The binder covers a largely helical surface of a SnoaL-like domain-containing protein from Actinomycetes, where a hydrophobic patch formed by helix and strand residues is bordered by loops and acidic side chains. The binder is a nanobody (VHH), numbered sequentially rather than by an antibody scheme. All structures and effects on binding are computed, and none has been tested experimentally.

Target sequence: MTQSNDTLFREFVEAFNTKDADRLAPYLHPDVVFHAYGDERVRGLDAVLDVWRGVFGTFAEIRFATVHQAVDGDVVIAEQVHGLGLPGRPVASVMNMAIYEIRDGRIAAWRDYTNPQYASTLVSG

Starting nanobody: ELQLVESGGGLVQAGGSLTVSCAASGRPIFEYLLAWSRQAPGKERELVAGIIFFGMTSYADTVKGRFTISRDNAKNTLYLQMNSLKPEDTAMYYCAARERSGFGIGDKYEYWGQGTQVTVSG

A model of the two together, with the target as the first chain:
């Protein structure tokens, strides 16, 4: 019996909040697919890490806080609040829902369902 | 290498609308963070609108509610729809892009078009 998917996800979020994309690598499957609602899919570990390096470099403040998480077999469903602040702007609290599919003890699918217009309004406001 | 060419500028009366386009070639635009910038004579360049990570958009306070940035990945084209135009919107409008990967210096952009002139009379 390996680490539970609840624990795996909590550790992933802790790694994420260090704002060092390289710390995400142990939690992500080599064939991971990241998909933000309304955007293009990003396929493969290196490509996903590159995107998040860019995100961490763009935001002056970025922090994920889990409100609820649930596990359905190899699927983790999470409600989060995302603290997001562009340089020179206040940190906005953006509500988020996401689904993570686990394969071989690693996140193989990461689907983010926050509407980009909603997020844009809060971050820009 | 990414190349950007703006078009669609022109003369328009105050209160009117205009859409400017930016045709990209050499690389797919979805690989980049994208923006429209403008520069009026004797003024510093001003970032007007941007598409950043995950399709999020941002706008300068002076254009919020009037301007809309969008992209069409299949046509490899960036758009700026400008409504309720004012004389102070008169400027050369530039399409800009920067790489999505790695850490850059803030919101500095690496690739620029030649610009398209928008002139608002009245």
């Amino acid at each position: 019996m390996t680490q539970s998917n609840d624990t795996l996800f909590r550790e992933f979020v802790e790694a994420f909040n260090t704002k060092d994309a390289d710390r995400l690598a142990p939690y992500l499957h080599p064939d991971v697919v990241f998909h933000a609602y309304g955007d293009e899919r990003v396929r493969g570990l290196d490509a996903v890490l590159d995107v998040w390096r860019g995100v961490f470099g763009t935001f002056a403040e970025i922090r994920f806080a889990t409100v609820h998480q649930a596990v359905d077999g190899d699927v983790v469903i999470a409600e989060q609040v995302h603290g997001l602040g562009l340089p020179g702007r206040p940190v906005a609290s953006v509500m988020n829902m996401a689904i993570y599919e686990i394969r071989d003890g690693r996140i193989a699918a990461w689907r983010d369902y926050t509407n980009p217009q909603y997020a844009s309004t809060l971050v820009s406001g | 290498e990414l190349q950007l060419v703006e078009s669609g500028g022109g003369l328009v009366q105050a209160g009117g609308s205009l859409t400017v386009s930016c045709a990209a070639s050499g690389r797919p635009i979805f690989e980049y963070l994208l923006a429209w910038s403008r520069q009026a004579p004797g003024k510093e360049r001003e970032l007007v609108a941007g598409i950043i990570f995950f399709g999020m958009t941002s706008y300068a306070d002076t254009v919020k509610g009037r301007f809309t940035i969008s992209r069409d990945n299949a046509k490899n084209t960036l758009y700026l729809q400008m409504n309720s135009l004012k004389p102070e919107d008169t400027a050369m409008y530039y399409c800009a892009a920067r790489e999505r990967s790695g850490f850059g210096i803030g919101d500095k952009y690496e690739y620029w078009g030649q610009g398209t002139q928008v002139t608002v009379s009245g």

Each design is built on the incumbent, the best design so far.

## Design 1

The substitutions are p.Ile52Val, p.Phe54Trp, p.Gly102Gln and p.Phe103Gln. In CDR2, Phe54 sits against the target's hydrophobic patch (Phe34, Ala36, Val51, Trp52 and Val55), while Ile52 grazes target Phe59 and Leu86. In CDR3, Gly102 skims target Gly54, and Phe103 rests on target Arg53.

The design is far inferior by the score and is dropped. It has no reliable bound model. Tryptophan may be too bulky for the patch, but its effect is not isolated.

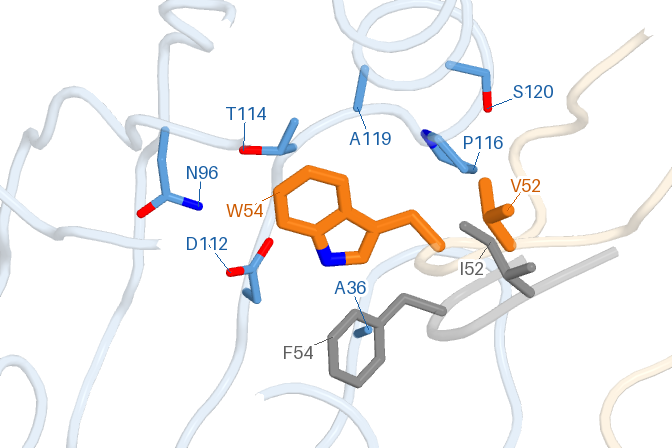
The substitutions p.Phe54Trp and p.Ile52Val are overlaid on the earlier pose, with old side chains gray, new ones orange and target residues, including Ala36 and Pro116, blue. Each close-up shows one of several predicted models, with close polar atoms joined by dashes; the description keeps to bonds found in a majority of the models.

## Design 2

This design combines p.Phe53Gln, p.Phe54Tyr and p.Gly102Asn. Binder Phe53 lies along a target helix at Val51, Gly54, Val55 and Thr58. Binder Phe54 covers the patch, and Gly102 grazes the same helix.

The set is expected to reduce affinity, so the start remains the incumbent. No dependable pose emerges. Both phenylalanine replacements add polar groups, which may be costly to bury against a nonpolar surface.

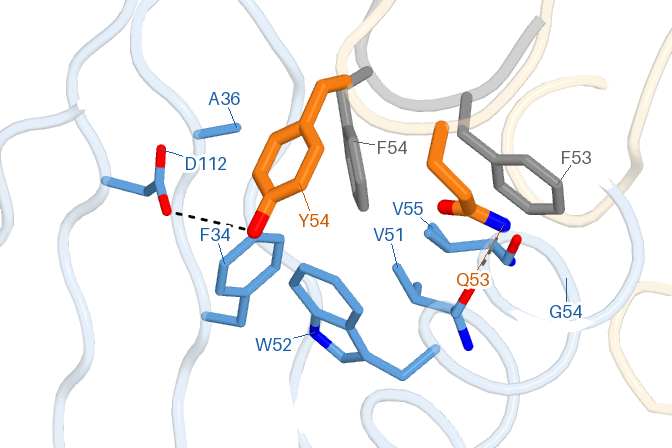
The substitutions p.Phe54Tyr and p.Phe53Gln appear with target Phe34, Val51, Trp52 and Val55.

## Design 3

Here p.Phe54Gln accompanies p.Tyr59Thr and p.Arg98Asp. Binder Phe54 occupies the patch, whereas Tyr59 and Arg98 only brush target Arg89 and Thr58, respectively.

By the score it is far inferior, and it is discarded. Its placement is uncertain, but losing the ring that covers the patch is a plausible cause.

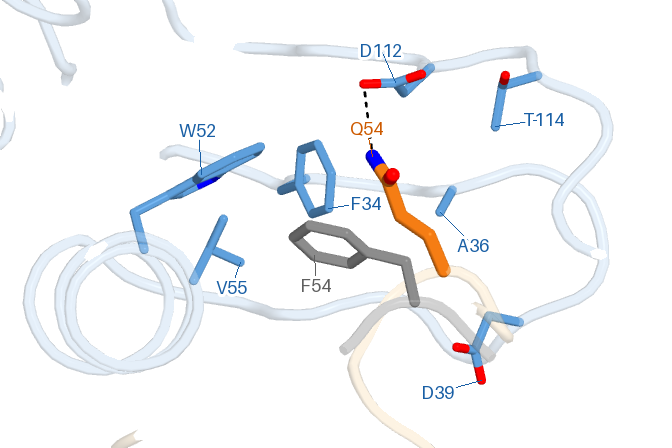
The substitution p.Phe54Gln is shown with target Phe34, Ala36, Trp52 and Val55.

## Design 4

The pair p.Tyr59Glu and p.Arg100Ser alters light contacts: binder Tyr59 with target Arg89, and binder Arg100 with target Asp39, Val51 and Gly54.

Reduced affinity is expected, and neither is kept. The bound arrangement is unresolved. Both substitutions make the binder more negative, which may suit the target's acidic residues poorly.

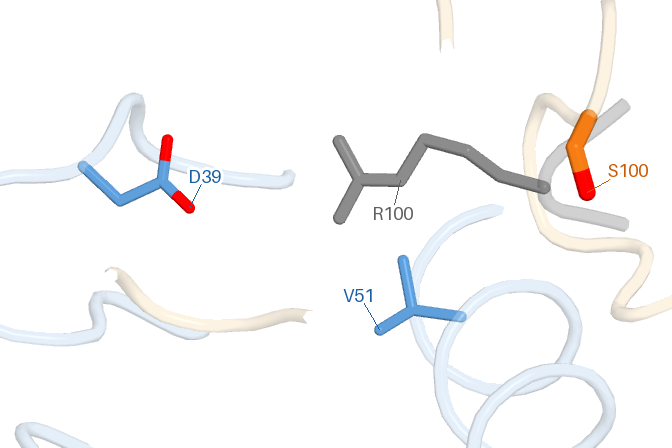
Target Asp39 and Val51 are drawn with p.Arg100Ser.

## Design 5

The substitutions are p.Phe54Ile, p.Ser58Thr and p.Gly102Met. Binder Phe54 lies on the patch, while Ser58 and Gly102 just reach target Ser124 and Gly54, respectively.

The design is inferior by the score and is set aside, with no trustworthy pose. Branched isoleucine may fit the patch less well than a flat ring, although the other substitutions could contribute.

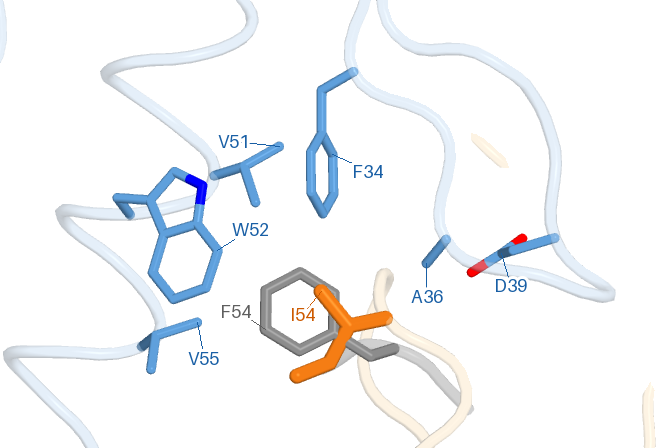
The substitution p.Phe54Ile appears among target Phe34, Ala36, Val51 and Trp52.

## Design 6

This design pairs p.Leu33Lys with p.Ser101His. Binder Leu33, in CDR1, has no persistent target contact, and binder Ser101 sits against target Asp50.

The pair is expected to reduce affinity, leaving the start in place. Without a reliable complex, the cause is unclear. Histidine might crowd the target helix, or lysine might disturb the binder's own loops.

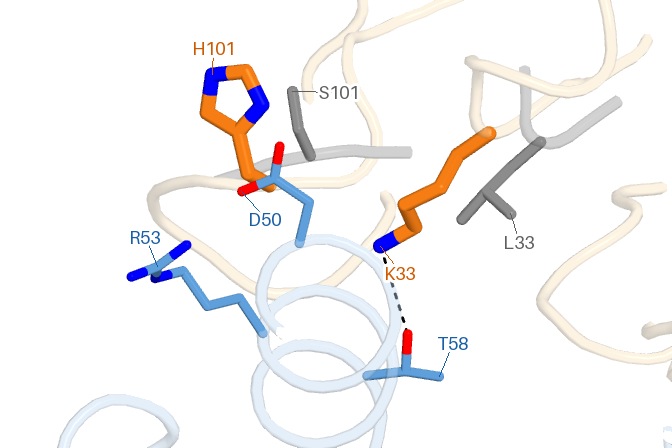
Target Asp50, Arg53 and Thr58 accompany p.Ser101His and p.Leu33Lys.

## Design 7

CDR2 receives p.Phe53Tyr and p.Gly55Asn. Binder Phe53 contacts target Val51, Gly54, Val55 and Thr58, while binder Gly55 grazes target Asp39 and Pro116.

Superior by the score, this design becomes the incumbent. Binder Tyr53 keeps the same helix contacts. Binder Asn55 hydrogen-bonds to the backbone of target Gly38 and leans on target Pro116. These added contacts may explain the gain, though neither substitution is tested alone.

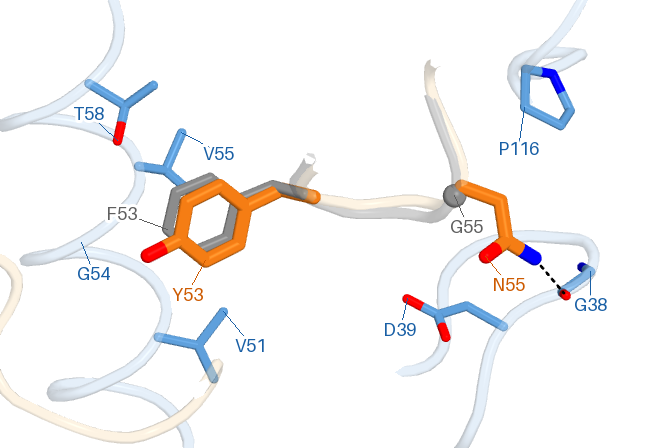
The substitutions p.Phe53Tyr and p.Gly55Asn appear with target Gly38, Val55, Thr58 and Pro116.

## Design 8

The substitutions are p.Met56Ser and p.Gly102Trp. Binder Met56 nestles against target Phe59, Ala119 and Val123, and binder Gly102 now skims target Asp50.

A large reduction in affinity is expected, and both are dropped. The binder cannot be placed reliably. Serine probably gives up hydrophobic packing, while tryptophan may not fit a loop shaped around glycine.

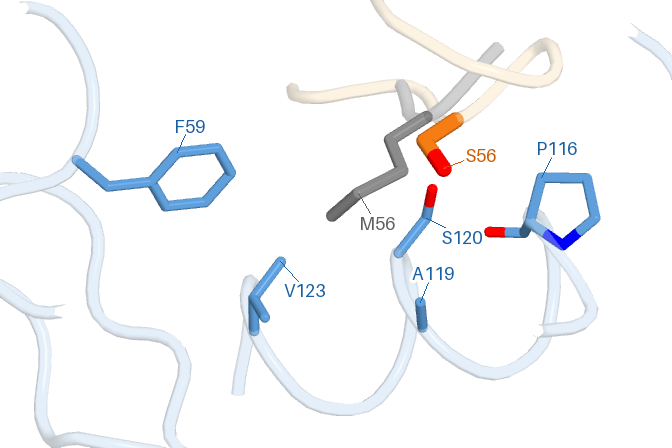
Overlaid on the earlier pose, p.Met56Ser is shown with target Phe59, Ala119 and Val123.

## Design 9

This design combines p.Ile52Leu, p.Gly104Lys, p.Ile105Pro and p.Asp107Asn. Binder Ile52 brushes target Phe59 and Leu86, and binder Gly104 brushes target Gly54. The other two residues make no lasting contact.

The set is expected to enhance affinity, and all four carry forward. Binder Leu52 settles against target Leu86, while the new CDR3 side chains touch the target only lightly. Elsewhere, the backbones of binder Thr57 and Gly102 gain hydrogen bonds to target Ser124 and Asp50, respectively, although binder Asn55 leaves target Pro116. Closer packing and a proline-stiffened loop may both help.

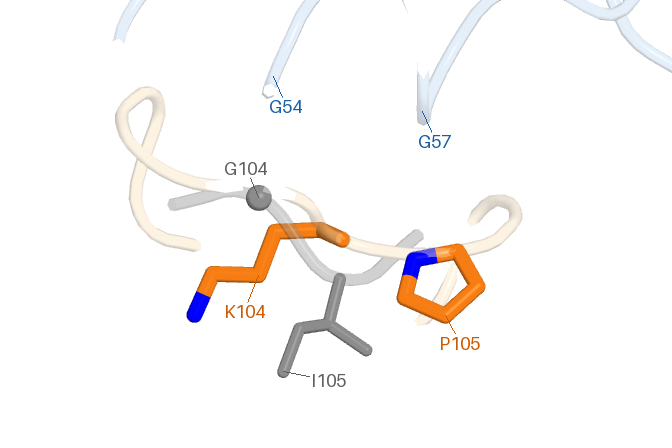
Target Gly54 and Gly57 are drawn with p.Gly104Lys and p.Ile105Pro.

## Design 10

The pair here is p.Ser58Asn and p.Arg100Lys. Binder Ser58 grazes target Leu86 and Ser124, and binder Arg100 now forms a salt bridge with target Asp39.

The result is superior by the score and takes over as incumbent. Both new side chains make only marginal contact. The salt bridge and some hydrogen bonds to the target backbone disappear, while binder Phe103 gains contact with target Gly54. These contacts do not explain the improvement.

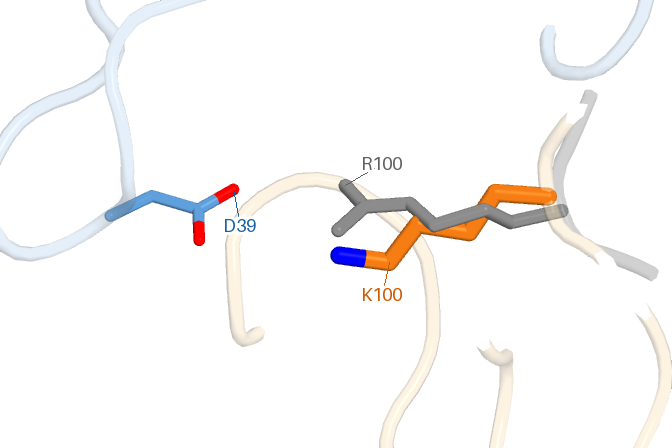
The substitution p.Arg100Lys is shown with target Asp39.

## Design 11

The substitutions are p.Tyr53Asn, p.Thr57Phe and p.Lys100Tyr. Binder Tyr53 lies along the target helix, the Thr57 backbone hydrogen-bonds to target Ser120, and binder Lys100 skims target Asp39 and Asp50.

The design is far inferior by the score and is not kept. Hydrogen bonds nevertheless form from binder Asn53, Tyr100 and the Phe57 backbone to target Thr58, Asp39 and Ser124, respectively. However, Asn53 covers less of the helix, and binder Phe30, Met56 and Phe103 each lose some packing. The new polar contacts may not repay that loss.

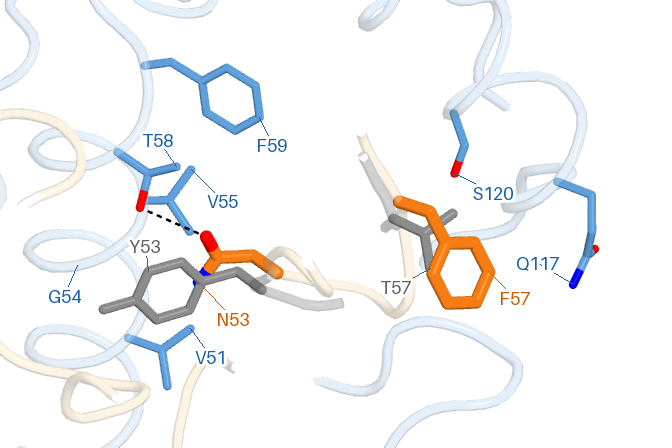
The substitutions p.Tyr53Asn and p.Thr57Phe appear with target Val55, Thr58 and Ser120.

## Design 12

This design pairs p.Leu52Thr with p.Tyr53Phe. Binder Leu52 rests on target Leu86, and binder Tyr53 on the target helix.

Affinity is expected to fall sharply, so the incumbent stays. No convincing pose is found. Phenylalanine makes the same helix contacts in the starting design, which casts suspicion on the shorter, polar threonine, though losing the tyrosine hydroxyl may also matter.

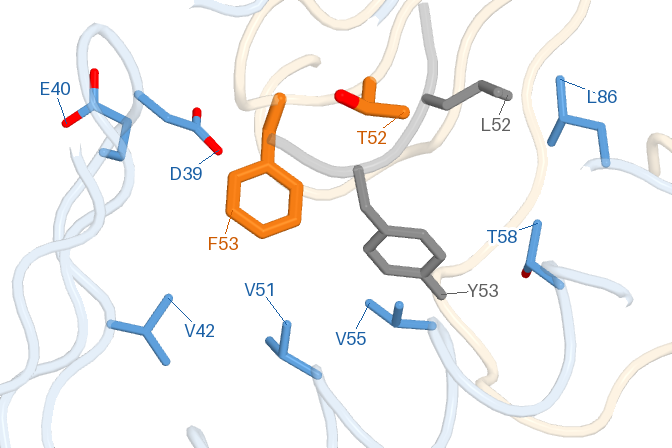
Overlaid on the earlier pose, p.Tyr53Phe and p.Leu52Thr appear with target Val51, Val55, Thr58 and Leu86.

## Design 13

The substitutions are p.Tyr53His, p.Thr57Leu and p.Phe103Pro. Binder Tyr53 covers the target helix, the Thr57 backbone bonds to target Ser120, and binder Phe103 lies over target Gly54 and Gly57.

Enhanced affinity is expected, making this the incumbent. Binder His53 stays against target Gly54, Val55 and Thr58 while hydrogen-bonding to Thr58 and the Gly54 backbone. The backbone of binder Leu57 bonds to target Ser120 and Ser124. Binder Pro103 makes little contact, but nearby Ser101 settles on target Asp50 and Val51. Binder Asn55 loses its bond to target Gly38. Histidine may help by combining a flat ring with polar atoms, although its share of the gain is unknown.

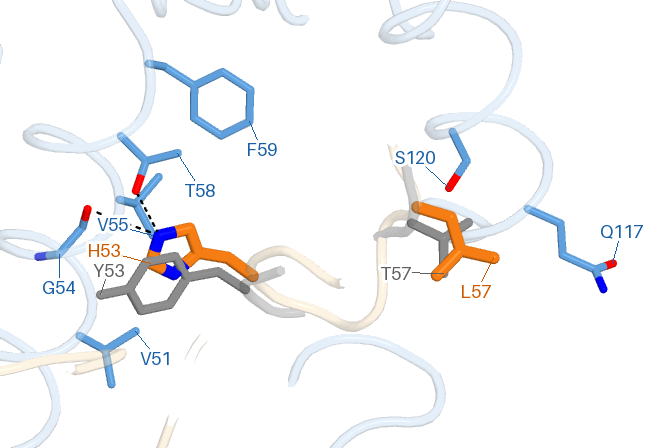
Target Gly54, Val55, Thr58 and Ser120 accompany p.Tyr53His and p.Thr57Leu.

## Design 14

The pair is p.Leu33Val and p.Met56Ile. Binder Leu33 now grazes target Thr58, and binder Met56 contacts target Phe59 and Ala119.

The score is essentially unchanged, and neither is adopted. Binder Val33 has no steady contact, and Ile56 keeps target Ala119 but loses Phe59. Binder Asn55 regains its bond to target Gly38, possibly offsetting that loss.

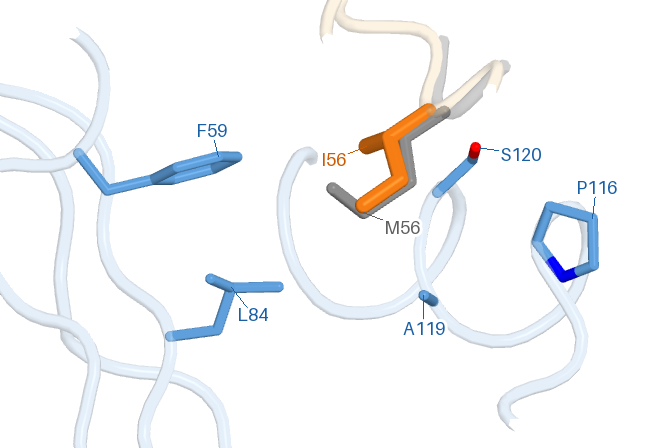
The substitution p.Met56Ile is shown with target Phe59, Leu84 and Ala119.

## Design 15

This design combines p.Asn55Arg, p.Asn58Gln, p.Gly106Thr and p.Asn107Gln. Binder Asn55 brushes target Gly38, Asp39, Pro116 and Ser120. Binder Asn58 now rests on target Leu86 and hydrogen-bonds to target Ser124. Binder Gly106 has no stable contact, and Asn107 grazes target Gly57.

Expected affinity is about level, so the incumbent stands. Binder Arg55 forms a salt bridge with target Asp39 and bonds to the Gly38 backbone, while binder Gln107 bonds to the backbone of target Gly57. Binder Gln58 loses the bond to target Ser124. That loss, and the cost of desolvating longer polar side chains, may cancel the gains.

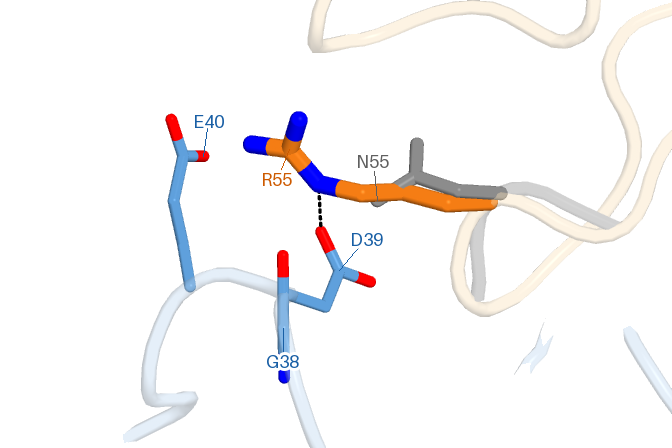
Target Gly38, Asp39 and Glu40 are drawn with p.Asn55Arg.

## The best design and what the predictions favor

Design 13 is the best overall, far superior to the start by the score, with a confidently modelled interface. It carries p.Ile52Leu, p.Phe53His, p.Gly55Asn, p.Thr57Leu, p.Ser58Asn, p.Arg100Lys, p.Phe103Pro, p.Gly104Lys, p.Ile105Pro and p.Asp107Asn.

Final sequence: ELQLVESGGGLVQAGGSLTVSCAASGRPIFEYLLAWSRQAPGKERELVAGILHFNMLNYADTVKGRFTISRDNAKNTLYLQMNSLKPEDTAMYYCAAREKSGPKPGNKYEYWGQGTQVTVSG

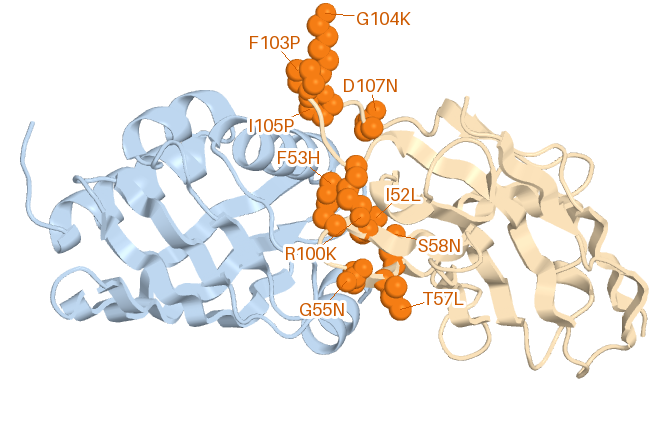
The whole final complex shows the target in pale blue and the binder in pale orange, with side chains that differ from the start as orange spheres.

The predictions favor an interface carried by CDR2. Binder Phe54 covers the hydrophobic patch, and a ring at position 53, histidine in the best design, lies along the target helix. Hydrophobic side chains suit binder positions 52 and 56, facing target Leu86 and Ala119. The backbone of binder Leu57 bonds to target Ser120 and Ser124, with binder Asn58 also engaging Ser124. In CDR3, compact Ser101, Gly102 and Pro105 fit close to the helix from target Asp50 to Gly54.

The predictions disfavor designs that replace binder Phe54, enlarge Ser101 or Gly102, or put polar side chains without a ring at 52, 53 or 56, although each such change is seen only alongside others. They favor preserving close packing, since extra hydrogen bonds and salt bridges do not reliably raise predicted affinity.